# Covering the loops of a DUF1573 domain

What does a binder meet on this target, a DUF1573 domain-containing protein from Bacteroidota? Mostly loops, with a little strand between them, and a mix of greasy, polar and charged side chains. Our binder is a small helical protein of 84 residues.

The target's sequence: MKNISITIFTLISFFFISCQQSASKKVNNNKAEITSTSNTQTNANAPVMTFDRVSHDFGTIKEGETVETEFTFTNTGKSDLIIVDARGSCGCTVPKYPKNTPIAPGKSEVIKVRFDSSGKPNLQQKTVTISANTSSGREMLRIKAMVTPDADQQRQREEQARARQNSNN

The binder's starting sequence: SFEERADRVTRLAQRLARRGRGEPDPRRVVREGRRLRRRLRDDPGAPSNPEERRKEERILRAFFVQDFDRPRFDPALVDEVFAD

Helix 3 of the binder does most of the covering. I59, A62 and F63 sit on the target's I82, with F63 also reaching V84 and N133. R58 pairs with the target's D80, and K55, R58 and I59 rest on its P102. Further along, V65 and Q66 lie over the loop from N43 to P47. From helix 4, P75 touches N45.

Every structure and every binding effect here comes from computation; none was measured. Each step tries one substitution on the best design so far, and a substitution is kept only if predicted binding improves.

## The loop around N100 and P102

Let us begin on helix 1 of the binder. True or false: A6F would cost the binder some of its binding to the target? True; a large loss is predicted. A6 makes no lasting contact in the starting design, and with F6 the model no longer settles on a reliable placement. Perhaps the bulky aromatic ring is hard to accommodate here.

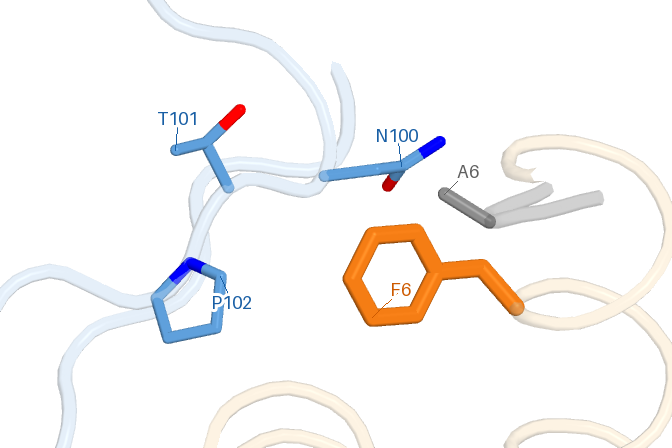
A6F, with the old side chain in gray, the new one in orange and the target's N100, T101 and P102 in blue, the variant being laid onto the earlier design's pose. Only one of the repeated predictions is pictured each time, with dashes for its possible hydrogen bonds; the text follows the consensus of the predictions, so the two can differ.

Now to helix 3. Could you advise me whether I59A weakens or strengthens the binder's grip on the target? It weakens it, and the predicted drop is large. I59 rests on the target's I82 and P102, both greasy. A59 offers them far less surface, which probably explains why the modelled complex loses its definite pose.

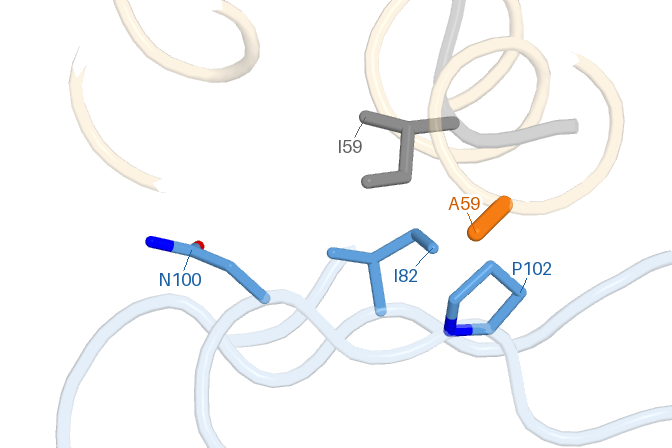
I59A beside the target's I82, N100 and P102, with the variant laid onto the earlier design's pose.

Back on helix 1, is the T10I variant expected to keep, gain or lose binding? It is likely to gain, and by a wide margin. T10 has no lasting contact; I10 lightly touches the target's I82, V84 and N100. The binder also shifts, bringing E3 onto K99, A6 onto N100 and P71 onto Q41. A greasier side chain plausibly suits the patch near I82 and V84. I10 is carried forward.

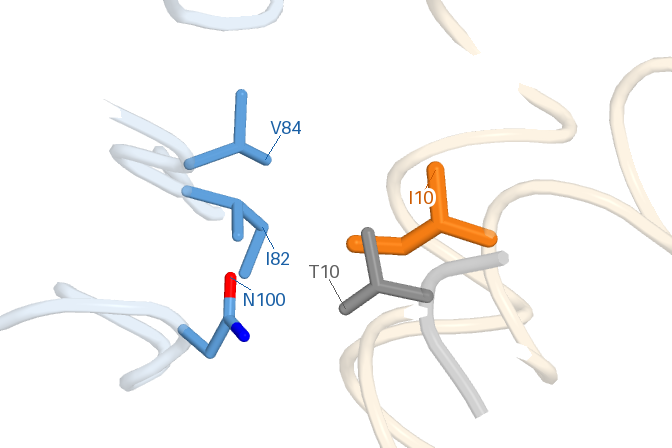
T10I beside the target's I82, V84 and N100.

## Where helix 3 meets the loops at N43 and S135

What about the far end of helix 3: is the P71R variant a stronger or weaker binder than the best design so far? Stronger, by a plain predicted margin. Yet R71 holds nothing on the target, whereas P71 lay against Q41 and N43. The pose moves again: I10 now sits firmly on V84 and N100, and the backbone of A62 hydrogen-bonds to N133. In exchange, V65 and Q66 give up their hydrogen bonds to N43, and Q66 leaves A46. Any benefit therefore seems indirect, through the new placement. R71 joins I10 in the best design so far.

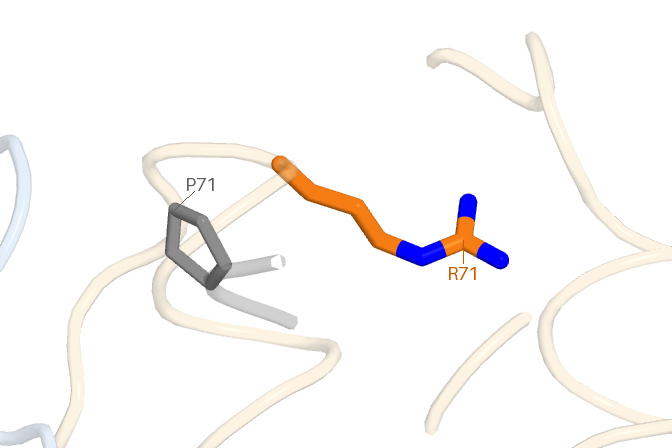
P71R, with the old binder laid onto the new pose and no target residue close enough to be drawn.

Here is a statement to judge: F64A would cost the binder some of its binding. False; predicted binding is retained, about level with before. Neither F64 nor A64 makes a lasting contact with the target, so it is no surprise that trimming this helix 3 side chain changes little at the interface.

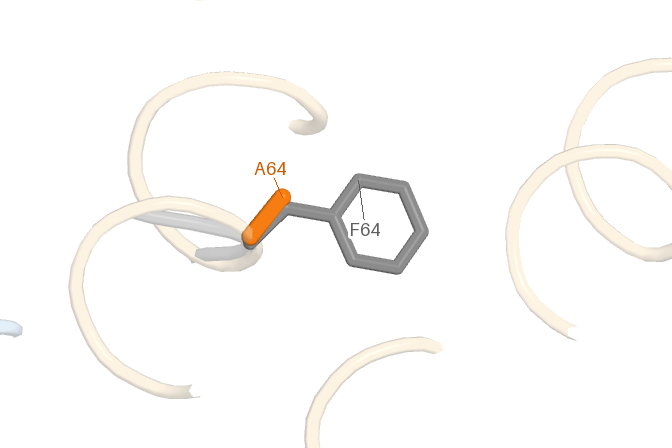
F64A, with the old binder laid onto the new pose and no target residue close enough to be drawn.

Does R70T, also on helix 3, weaken or strengthen the grip? It weakens it, with a large predicted loss. The side chain of R70 hydrogen-bonds to the backbone of the target's S135; the shorter T70 has no lasting contact. The pose shifts too, and D7 loses its hydrogen bond to N100 while K55 leaves T101. The missing arginine bond is a likely part of the cause, though not provably all of it.

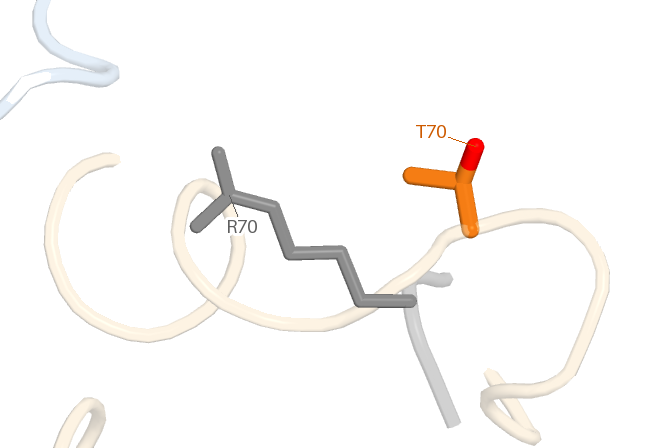
R70T, with the old binder laid onto the new pose and no target residue close enough to be drawn.

Next door, I would be grateful to learn what D69N is expected to do: keep, gain or lose binding? Likely keep it. D69 only grazes the target, near Q41, A44, N45, A46 and S135. N69 rests on T42 and hydrogen-bonds to its backbone, but K55 loses T101, V65 loses N45, and the backbone bond from A62 to N133 goes. Gains and losses may roughly cancel.

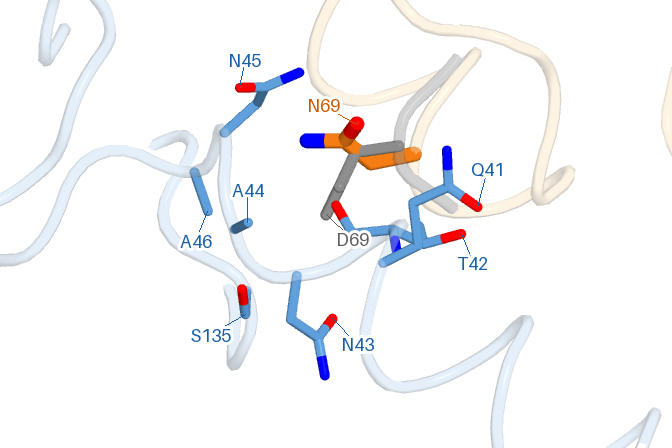
D69N beside the target's Q41, T42, N43, A44, N45, A46 and S135.

## From P102 across to N45

Return to position 59, this time with a larger side chain. Is the I59F variant a stronger or weaker binder than the best design so far? Weaker, and by a large predicted margin. I59 now rests on P102 alone; with F59 the model finds no dependable pose. Since alanine fared badly here as well, being greasy is apparently not enough: size or shape seems to matter too.

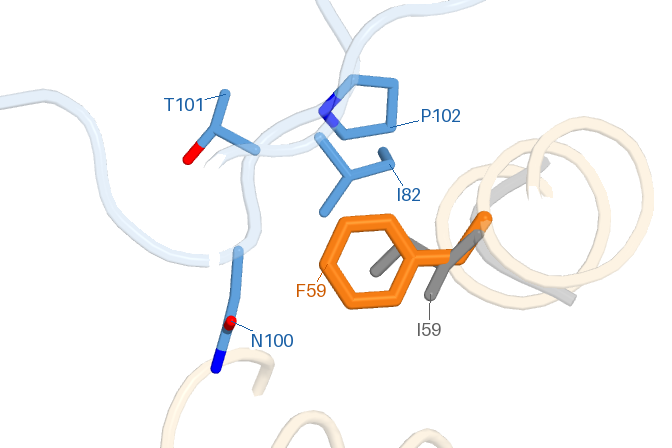
I59F beside the target's I82, N100, T101 and P102, with the variant laid onto the earlier design's pose.

And position 6, where phenylalanine was tried on the starting design? True or false: A6H would cost the binder some binding. False; the prediction is roughly level. H6 still lies against N100, as A6 does. Q66 gains a hydrogen bond to the backbone of A132, while K55 lets go of T101. Keeping the N100 contact may be what matters most.

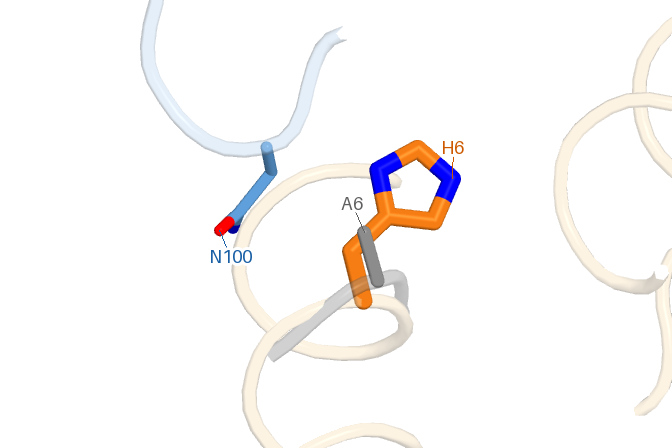
A6H beside the target's N100.

If asparagine is tolerated at position 69, does D69E weaken or strengthen the grip? Neither; it is essentially unchanged in the computed result. E69 keeps the negative charge on a longer side chain, lies against A46 and hydrogen-bonds to S135. These contacts look better than the grazing touch of D69, yet they bring no predicted gain.

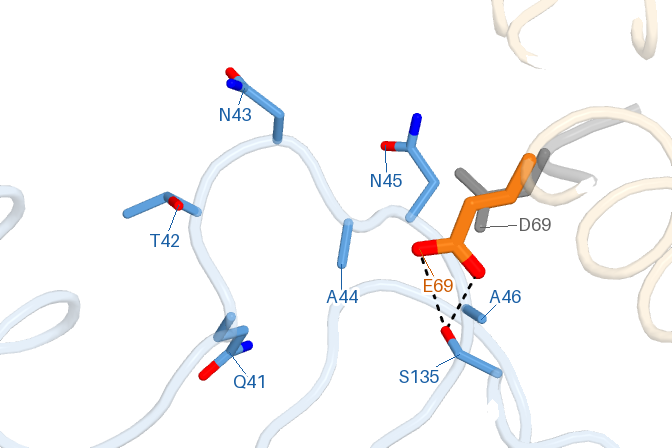
D69E beside the target's Q41, T42, N43, A44, N45, A46 and S135.

Can the other acid, on helix 1, be lengthened in the same way? The D7E variant is likely to keep its binding, about on par with before. D7 hydrogen-bonds to N100; E7 instead forms a salt bridge with K99, a natural match of opposite charges. A6 loses its contact with N100, which may offset the new pairing.

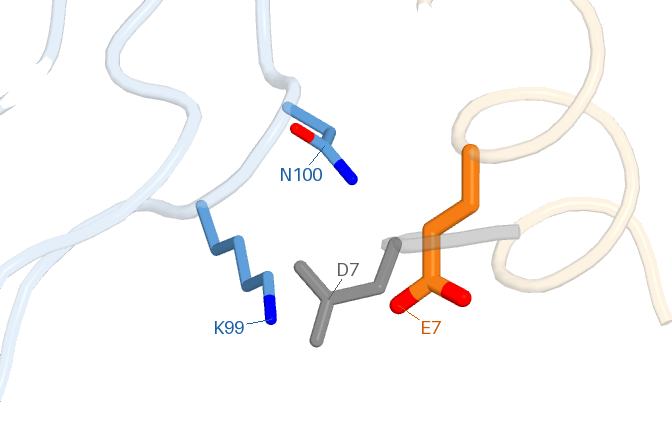
D7E beside the target's K99 and N100.

## The N45 loop and the D80 edge

In the middle of helix 3, V65 rests on the target's N45. Is the V65L variant stronger or weaker than the best design so far? Neither; it is predicted to be about on par. L65 keeps the N45 contact. Lost elsewhere are K55 on T101, the A62 backbone bond to N133 and the Q66 bond to the backbone of T134, so those three appear dispensable in this setting.

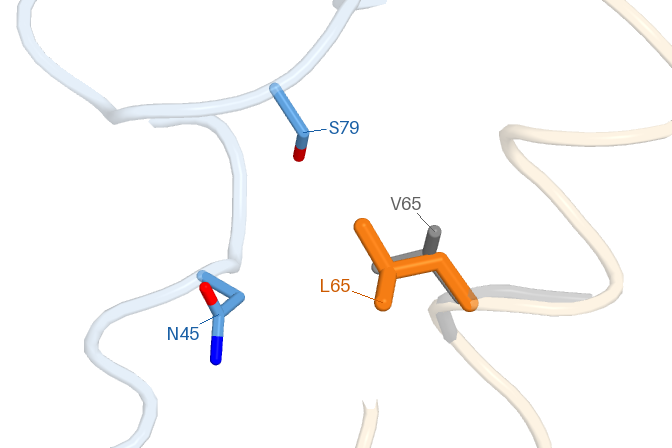
V65L beside the target's N45 and S79, with the old binder laid onto the new pose.

Suppose we shrink the same residue. True or false: V65A would cost the binder some binding? True; the predicted loss is large, and the model has no trustworthy pose to offer. Alanine is still greasy but smaller, so it probably fills too little of the space beside N45.

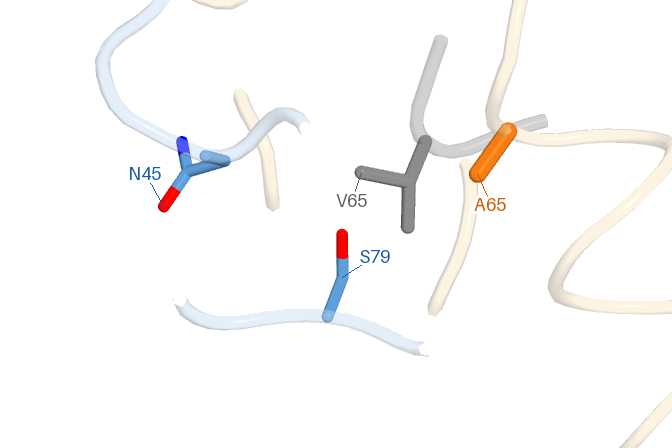
V65A beside the target's N45 and S79, with the variant laid onto the earlier design's pose.

What of the charged residue on this helix: does R58Y weaken or strengthen the grip? It weakens it, severely by prediction. R58 forms a salt bridge with D80 and lies over P102. Tyrosine carries no positive charge to answer D80, a likely reason that the modelled binder loses its clear placement.

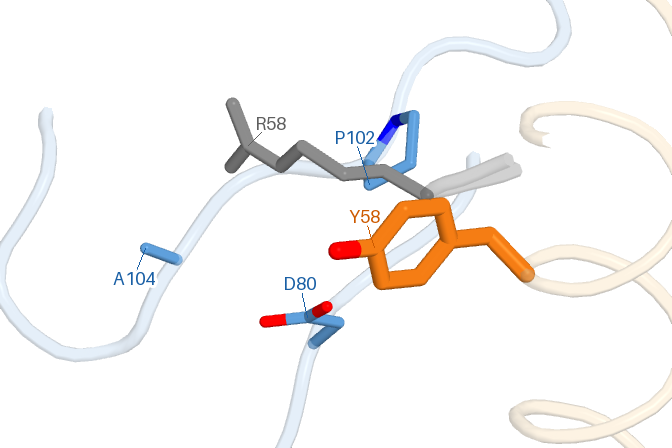
R58Y beside the target's D80, P102 and A104.

Position 69 has accepted two replacements so far. Would D69H keep, gain or lose binding? It is likely to lose it, and heavily. H69 does hydrogen-bond to S135, and the only contact lost elsewhere is K55 on T101, which also vanishes in D69N without harm. The contacts leave this result unexplained.

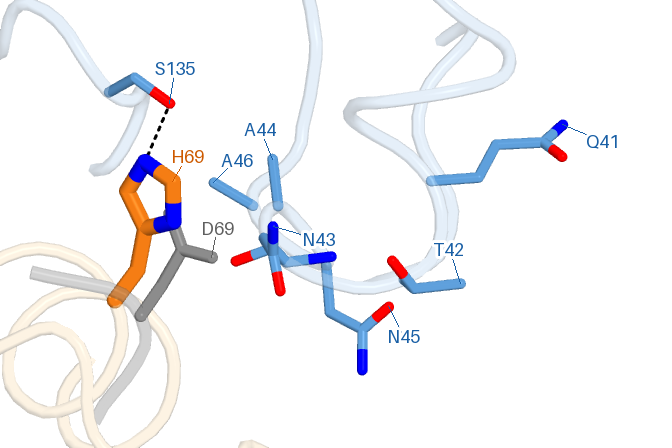
D69H beside the target's Q41, T42, N43, A44, N45, A46 and S135.

Could A62, which sits against D80 and I82, hold something bigger? The A62Y variant is predicted to be much weaker than the best design so far. A62 also bonds through its backbone to N133; with Y62 no reliable pose remains. The large ring probably crowds a spot where the helix lies close to the target.

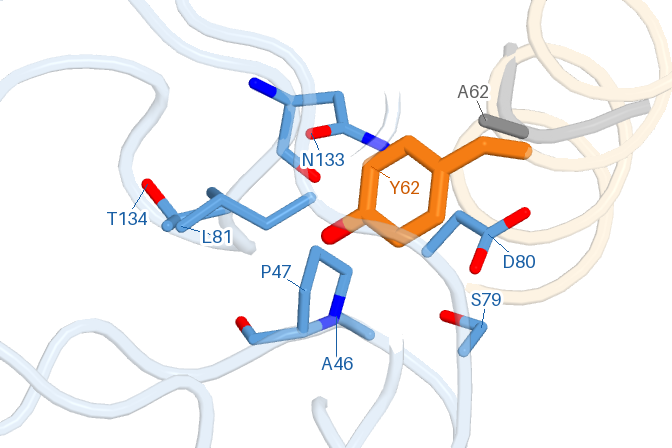
A62Y beside the target's A46, P47, S79, D80, L81, N133 and T134, with the variant laid onto the earlier design's pose.

One more look at position 65: would V65I cost the binder some binding? False; predicted binding is retained, at about the same level. I65 stays on N45 and adds S79, while the A62 backbone bond to N133 disappears. Another mid-sized greasy side chain seems to do the same job as valine.

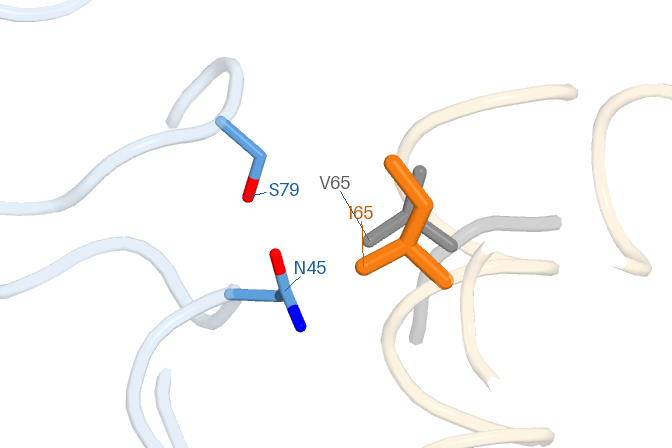
V65I beside the target's N45 and S79.

## The whole interface

Which design stands at the end? The one carrying T10I/P71R, predicted to bind far better than the starting design.

The final binder sequence: SFEERADRVIRLAQRLARRGRGEPDPRRVVREGRRLRRRLRDDPGAPSNPEERRKEERILRAFFVQDFDRRRFDPALVDEVFAD

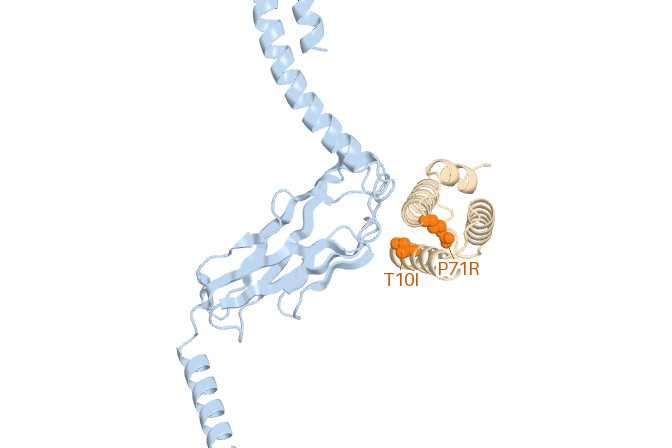
The whole final complex, with the target in pale blue, the binder in pale orange and the side chains that differ from the start as orange spheres.

So what does this target want from a binder? The predictions favor a greasy helix 3 with a few well-placed polar partners. At position 59, isoleucine is favored over both alanine and phenylalanine. At 65, valine, leucine and isoleucine all serve, but alanine does not. Position 62 favors a small residue over tyrosine.

Among the polar partners, arginine is favored at 58, facing D80, and at 70, reaching the backbone of S135. Position 7 accepts either acid, near N100 and K99.

On helix 1, isoleucine at 10 is favored over threonine, beside V84 and N100. Position 6 takes alanine or histidine; phenylalanine looks poor, though it was tried only before the pose shifted. Position 69 tolerates aspartate, asparagine and glutamate but not histidine, for reasons unclear. Arginine is favored over proline at 71 without touching the target, and 64 can be trimmed to alanine.

What should be avoided? Large aromatic rings at 6, 58, 59 and 62, and cutting greasy side chains down to alanine at 59 and 65. And a new contact alone promises little: several substitutions here gain one without any predicted improvement in binding.